The target was a bacterial mRNA interferase toxin of the RelE/StbE family, from a type II toxin-antitoxin system: MREVVTISSFKKDYKRLKRSGHYVMEELKNVVEQLANDEPLPEKYCDHALAGNLRNYRECHFKPDWLLVYQLQPNELVLVRTGSHSELF

The starting binder was a nanobody of 119 residues: EVQLVESGGGLVQAGGSLRLSCAASGFTFSFYSMYWYRQAPGKQRVVVASIKSSGSTRYSNSVKGRFTISRDNAKNTVYLQMNSLKPEDTAVYYCARWELTEDGEVLHWGQGTQVTVSS

Predicted structure:
Amino acid sequence: MREVVTISSFKKDYKRLKRSGHYVMEELKNVVEQLANDEPLPEKYCDHALAGNLRNYRECHFKPDWLLVYQLQPNELVLVRTGSHSELF
Amino acid sequence: EVQLVESGGGLVQAGGSLRLSCAASGFTFSFYSMYWYRQAPGKQRVVVASIKSSGSTRYSNSVKGRFTISRDNAKNTVYLQMNSLKPEDTAVYYCARWELTEDGEVLHWGQGTQVTVSS
Repeated sequence: MREVVTISSFKKDYKRLKRSGHYVMEELKNVVEQLANDEPLPEKYCDHALAGNLRNYRECHFKPDWLLVYQLQPNELVLVRTGSHSELF
Repeated sequence: EVQLVESGGGLVQAGGSLRLSCAASGFTFSFYSMYWYRQAPGKQRVVVASIKSSGSTRYSNSVKGRFTISRDNAKNTVYLQMNSLKPEDTAVYYCARWELTEDGEVLHWGQGTQVTVSS
């Protein structure tokens, strides 16, 4: 099981989404737990690597306006960003 | 406050069985995956088994086929049935809840219960 770590951008995003009350934060918890255990995500999350200079990052989608950007390192799962596509890109 | 209380440990001869229990309180138990860890003398604490909120289970290779994790959401309790026990199963067994926070993962641990398997 990988250690789950966050960076400052994720902490800010997480607080914003939790405060809004529009997001089921339990779904984020469940997906992160699956990723930390190296379990494949259900197809509905469209989990994939980002392209170009972001190819070291992955994203998965909870909803059209809610995604998670993360990075897999040897013993860590790094949570990078979460939120809408327009907020993150 | 999150509380996890393990019980059911003890002394048992090799080939014997024990059933561990973990009573949980202070959170909505049915929403969480629950884990059993163990720590043998002089070794790191390692995962033994897990059970998801859905009831799906995972086991370490060292216990697969001998140990069974289960849960009773009505009683807020997770169990570890340990059969065909071996001296190498001697350890402190811990119940744990995994949680995600803004700062990353947090594991909430119980106090642990000692299991000693004699030859």

Residues are numbered sequentially along each chain, not by an antibody scheme. The site on the target took in one helical stretch bearing Lys11, Tyr14 and Lys15, another from Glu26 to Asn37, a strand around Val4, and the loop residues Met1 and Glu39. All structures and binding outcomes here were computed, and none was measured.

## Round 1: Glu99 to Phe

Binder Glu99, in CDR3, only grazed target Lys29 and was changed to Phe. For this binder, the mutation was predicted to hinder binding severely. The variant could not be placed reliably on the target, so no contacts explained the loss, though the acid may have mattered for its charge near the lysine. The starting sequence remained the working design.

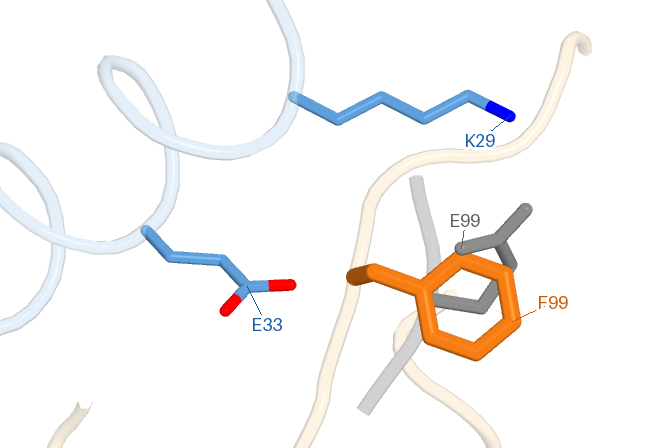
Glu99 to Phe near target Lys29 and Glu33, with the old side chain gray, the new one orange and target residues blue. These views use one predicted model apiece and draw its polar contacts as dashes; a bond that most other predictions lack is treated as absent in the text.

## Round 2: Glu99 to Lys

The same glutamate at the edge of target Lys29 became Lys. This variant showed a large loss of predicted affinity, had no dependable pose and was dropped. Repulsion between the lysines was plausible, but neutral Phe had also fared badly, which pointed to removal of the acid as the shared problem.

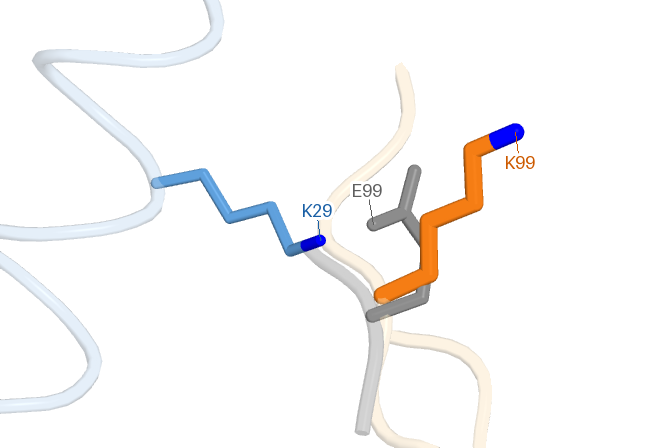
Glu99 to Lys beside target Lys29.

## Round 3: Ser33 to Asp

Binder Ser33, in CDR1, hydrogen-bonded to target Glu33 and was replaced by Asp. In the prediction, this rendered the binder less potent at binding the target, and it was not kept. No trustworthy complex emerged, but a carboxylate would presumably repel the glutamate to which the hydroxyl had bonded.

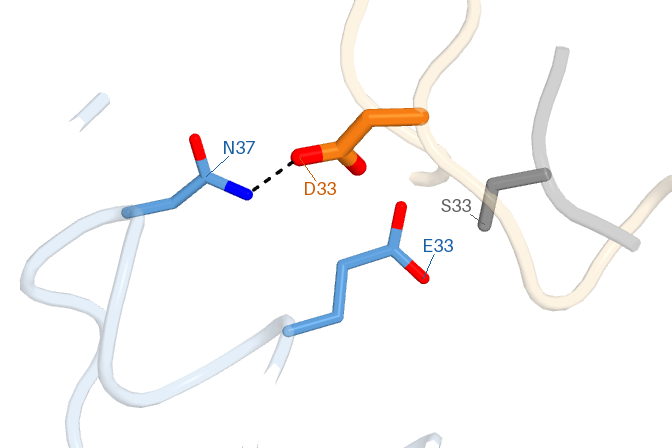
Ser33 to Asp with target Glu33 and Asn37.

## Round 4: Ser33 to Gly and Thr101 to Ile

Binder Ser33, the partner of target Glu33, became Gly, while CDR3 Thr101, which brushed target Thr6 and Tyr14, became Ile. On a quick pass, the pair seemed to hurt predicted binding badly, and it was discarded. The pose was uncertain. Losing the serine's hydrogen bond or crowding CDR3 could each have been responsible.

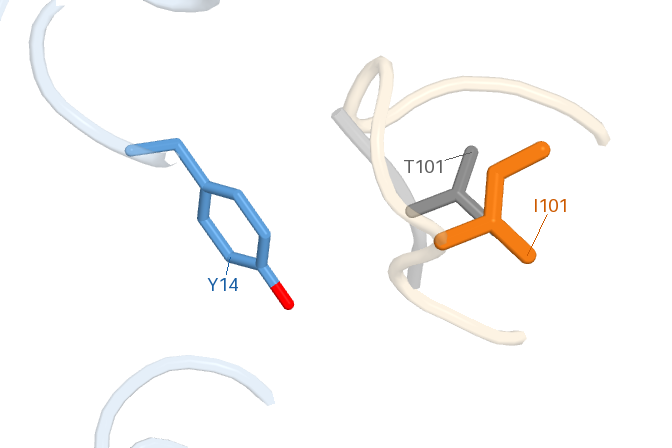
Thr101 to Ile beside target Tyr14.

## Round 5: Arg58 to Glu

Binder Arg58, in CDR2, hydrogen-bonded to the backbone of target Asn37 and was switched to Glu. My reading of the prediction was that this greatly weakened binding, and Arg stayed. There was no reliable structure to inspect, but Glu could not donate that bond and probably brought an unwelcome negative charge toward target Glu39.

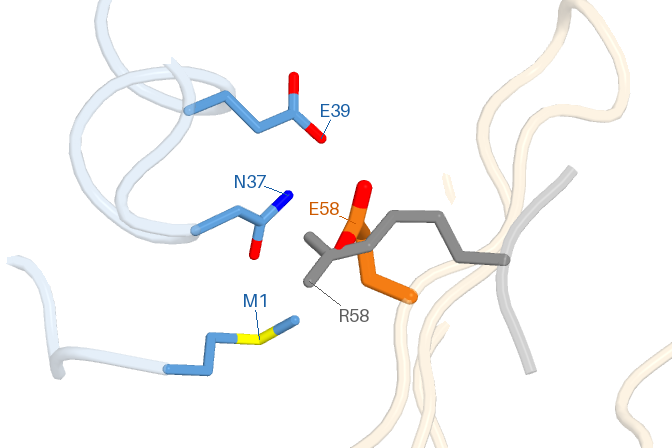
Arg58 to Glu with target Met1, Asn37 and Glu39.

## Round 6: Tyr35 to Trp

Binder Tyr35, in CDR1, lay against target Met1 and hydrogen-bonded to target Glu33 before its change to Trp. For this binder, the mutation was expected to hinder binding, and it was set aside. The model found no convincing placement. The bulkier indole likely could not reproduce the bond made by the tyrosine hydroxyl.

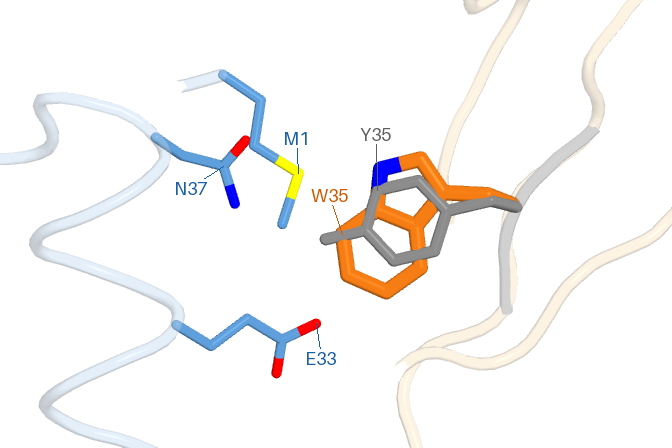
Tyr35 to Trp, laid onto the earlier design's pose, with target Met1, Glu33 and Asn37.

## Round 7: Glu99 to Arg

Binder Glu99, still in marginal contact with target Lys29, was changed to Arg. The variant suffered a large predicted affinity loss, with no settled pose, and was rejected. Three replacements had now fared alike, suggesting that the glutamate supplied electrostatic attraction or loop support that its sparse contacts did not reveal.

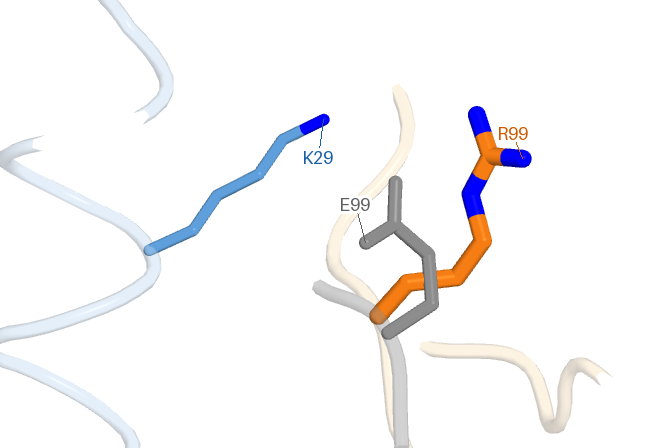
Glu99 to Arg beside target Lys29.

## Round 8: Phe31 to Arg

Binder Phe31, in CDR1, only skimmed target Glu26 and Lys29 and was replaced by Arg. As modelled, this rendered the binder far more potent at binding the target, and the variant became the working design.

Arg31 touched the same two residues just as lightly, so its direct contacts did not explain the gain. I suspected that a positive charge near target Glu26 suited this polar edge better than a poorly buried ring. Elsewhere, binder Glu105 gained packing against target Glu3 and hydrogen bonds to the backbone of target Val4, from both its main chain and its side chain.

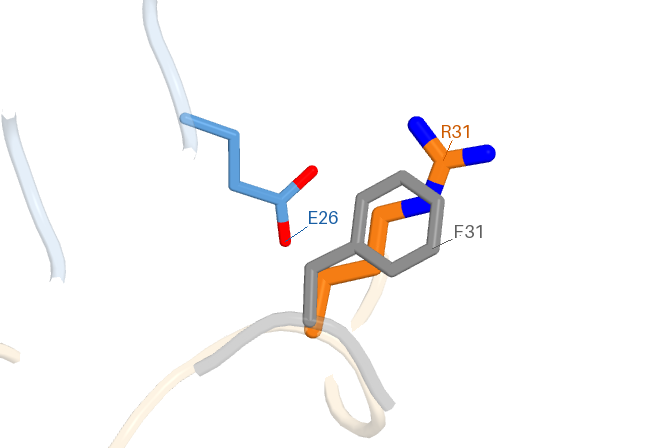
Phe31 to Arg beside target Glu26.

## Round 9: Ser33 to Asn and Lys52 to Tyr

Binder Ser33, bonded to target Glu33, became Asn, and CDR2 Lys52, salt-bridged to target Glu39, became Tyr. At first look, the pair seemed to help predicted binding, and both mutations joined Arg31 in the working design.

Asn33 kept the hydrogen bond to target Glu33 and added packing against it. Tyr52 hydrogen-bonded to target Asn37 and rested on Glu39. Binder Arg58 let go of target Asn37, binder Tyr35 lost packing with target Glu33, and binder Leu100 gained contact with target Tyr14. The rearranged polar network probably fitted better, but neither mutation could be credited alone.

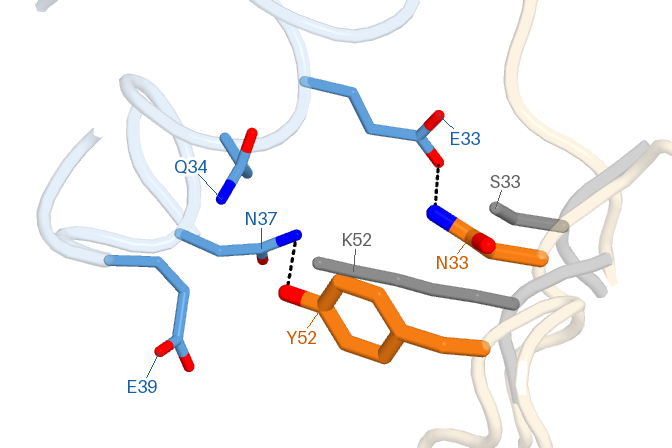
Lys52 to Tyr and Ser33 to Asn with target Glu33, Gln34, Asn37 and Glu39.

## Round 10: Arg58 to Gln

Binder Arg58, which now formed a salt bridge with target Glu39, was changed to Gln. I took the computed result to mean much weaker binding, and the working design stood. Gln58 still lay against Glu39 and hydrogen-bonded to it, while binder Glu105 lost a bond to the backbone of target Val4. Together with round 5, this suggested that position 58 needed positive charge as well as hydrogen bonding.

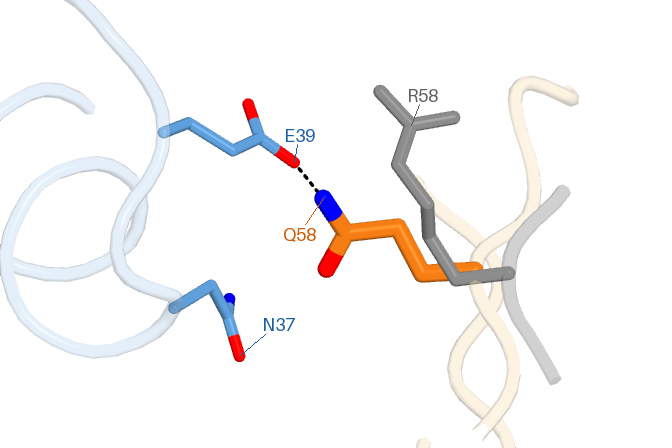
Arg58 to Gln with target Asn37 and Glu39.

## Round 11: Trp98 to Phe and Glu99 to Arg

Binder Trp98, in CDR3, nestled among target Met1, Val4, Lys29, Val32 and Glu33 and became Phe. Its neighbor Glu99, now resting against target Lys29, became Arg. For this binder, the combination was predicted to hinder binding severely, gave no credible pose and was dropped. A smaller ring may have covered the patch less well, but Arg99 alone had already been very costly, so the effect of Phe98 remained unknown.

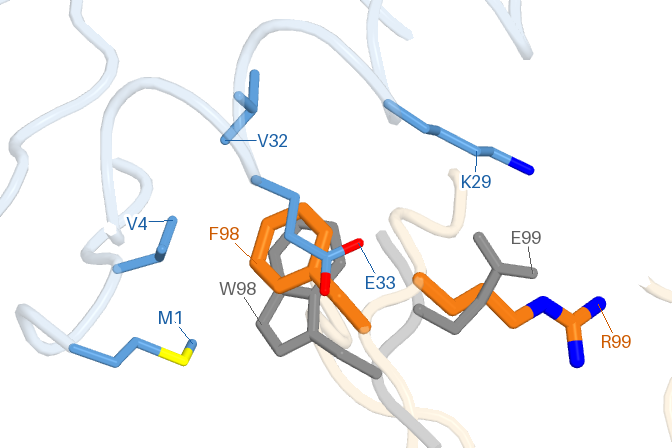
Trp98 to Phe and Glu99 to Arg with target Met1, Val4, Lys29, Val32 and Glu33.

## Round 12: Asp103 to Phe

Binder Asp103, in CDR3, made only glancing contact with target Thr6 and Lys11 in the working design and was changed to Phe. The variant came out about level in predicted affinity and was not adopted. Phe103 was equally peripheral, so the position was probably exposed enough to accept either side chain.

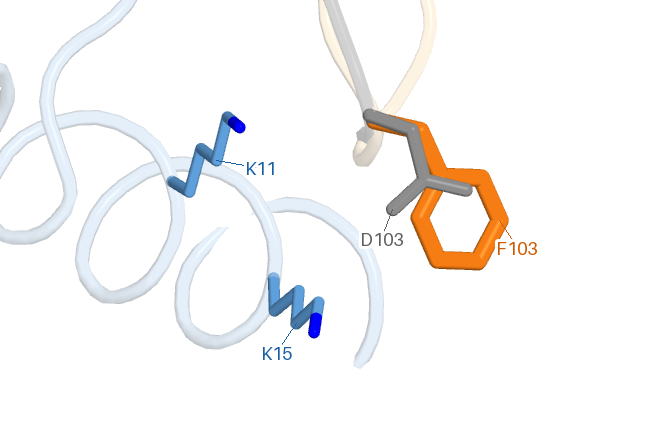
Asp103 to Phe with target Lys11 and Lys15.

## Round 13: Thr101 to Gly

Binder Thr101, which scarcely reached target Tyr14, became Gly. In the model, this rendered the binder far less potent at binding the target, and Thr was retained.

Gly101 made a backbone hydrogen bond to target Tyr14, but the pose shifted. Binder Arg31 traded a salt bridge with target Glu26 for one with Glu39, binder Asn33 lost its hold on target Glu33, and binder Tyr32 moved onto target Met1 and Glu33. Glycine may have loosened a loop that kept the interface in register.

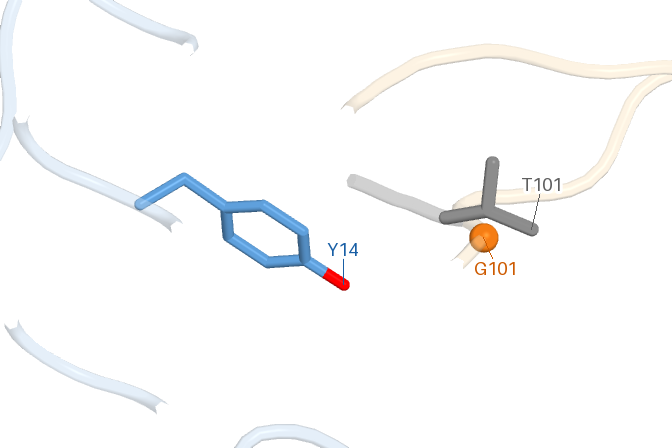
Thr101 to Gly beside target Tyr14.

## Round 14: Arg31 to Lys and Tyr32 to Arg

Binder Arg31, salt-bridged to target Glu26, became Lys, and its CDR1 neighbor Tyr32, lightly touching target Lys29, became Arg. A quick look at the prediction suggested that the pair hurt binding badly, and neither was kept.

Lys31 hardly reached target Glu26, while Arg32 bridged to both Glu26 and Glu33. Binder Glu99 gained a salt bridge with target Lys29, and binder Leu100 lost its packing against target Leu28. The added salt bridges made the result hard to explain from contacts, and neither mutation could be singled out.

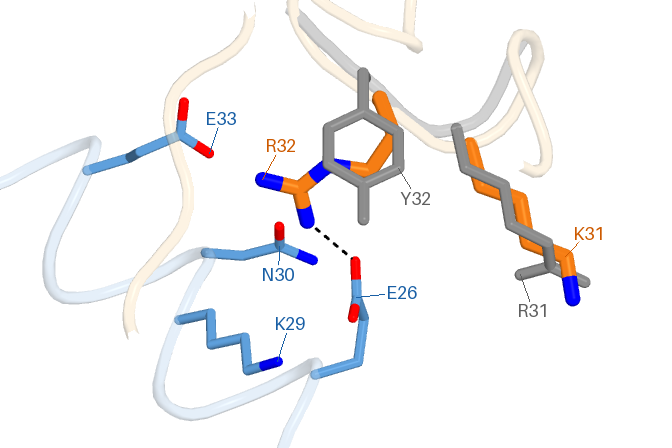
Tyr32 to Arg and Arg31 to Lys with target Glu26, Lys29, Asn30 and Glu33.

## Round 15: Tyr35 to Ile

Binder Tyr35, now hydrogen-bonded to target Glu33 and Asn37 and lying against Met1, was changed to Ile. My reading was that this sharply weakened predicted binding, and Tyr stayed. No pose could be trusted. Since both larger Trp and smaller Ile had lost ground, the position probably depended on a hydroxyl held at tyrosine's reach.

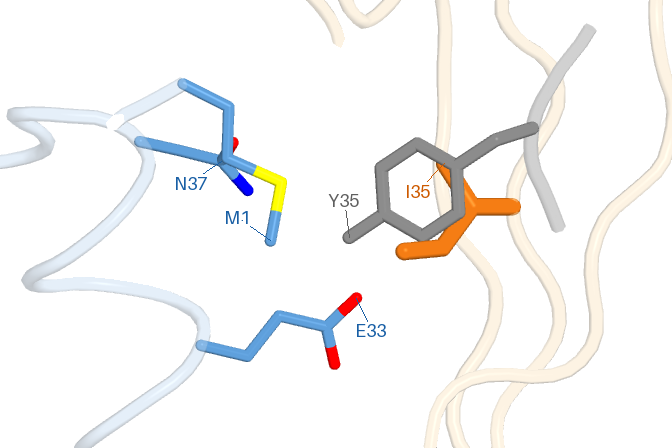
Tyr35 to Ile with target Met1, Glu33 and Asn37.

## Round 16: Glu105 to Gly

Binder Glu105, in CDR3, leaned on target Val4, hydrogen-bonded to its backbone and sat close to target Glu3. It was changed to Gly. For this binder, the mutation was predicted to help binding, and it entered the working design.

Gly105 held target Val4 through a main-chain hydrogen bond. Binder Glu102 gained a backbone bond to target Thr6 and a salt bridge with Lys15, and binder Asp103 bridged to target Lys11, although binder Tyr35 lost its packing with target Met1. Removing an acid from beside target Glu3 likely relieved repulsion and let CDR3 settle along the strand.

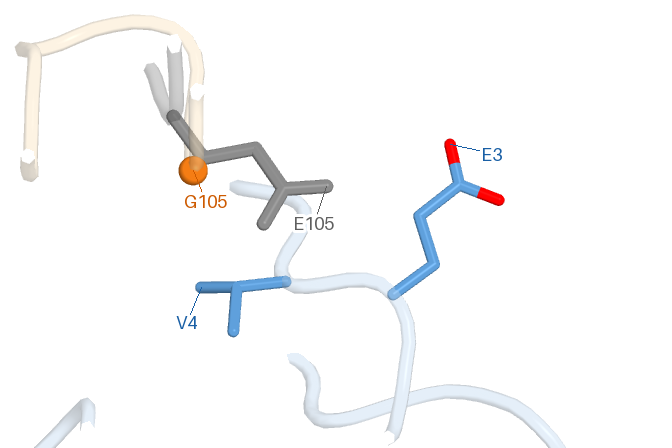
Glu105 to Gly with target Glu3 and Val4.

## The resulting design

The best design overall carried Phe31 to Arg, Ser33 to Asn, Lys52 to Tyr and Glu105 to Gly. It was predicted to bind far better than the start, with a confidently modelled interface.

Its sequence was: EVQLVESGGGLVQAGGSLRLSCAASGFTFSRYNMYWYRQAPGKQRVVVASIYSSGSTRYSNSVKGRFTISRDNAKNTVYLQMNSLKPEDTAVYYCARWELTEDGGVLHWGQGTQVTVSS

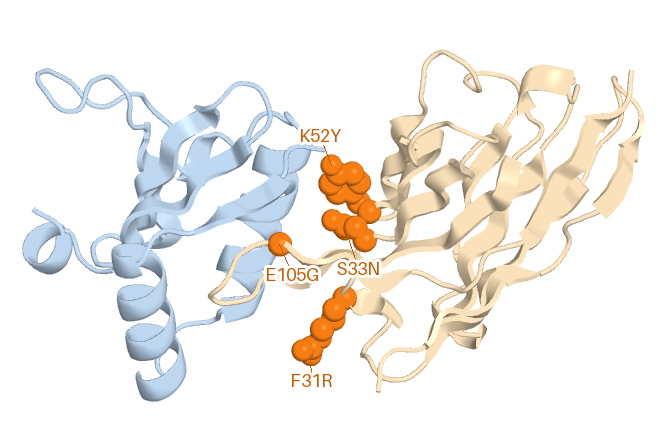
The whole final complex, with the target pale blue, the binder pale orange and side chains that differ from the start as orange spheres.

## What this target wants from a binder

The favored models were built around large hydrophobic side chains in CDR3. Binder Trp98 and Leu100 covered target Val32 and its surroundings, though neither was varied alone. Further along, binder Glu102 and the more tolerant Asp103 met target Lys15 and Lys11, and Gly was preferred to Glu at binder position 105, where the backbone paired with target Val4.

Against the target's acidic face, the predictions favored positive charges and hydrogen-bond donors. These were binder Arg31 by target Glu26, binder Arg58 by target Glu39, and binder Tyr35 reaching target Glu33 and Asn37, supported by binder Asn33 and Tyr52 as a pair.

They disfavored acids at binder positions 33 and 58, neutral Gln at 58, and Trp or Ile at 35. They also favored leaving binder Glu99 and Thr101 alone, since both touched the target only lightly, yet every variant that replaced either was predicted to bind far worse.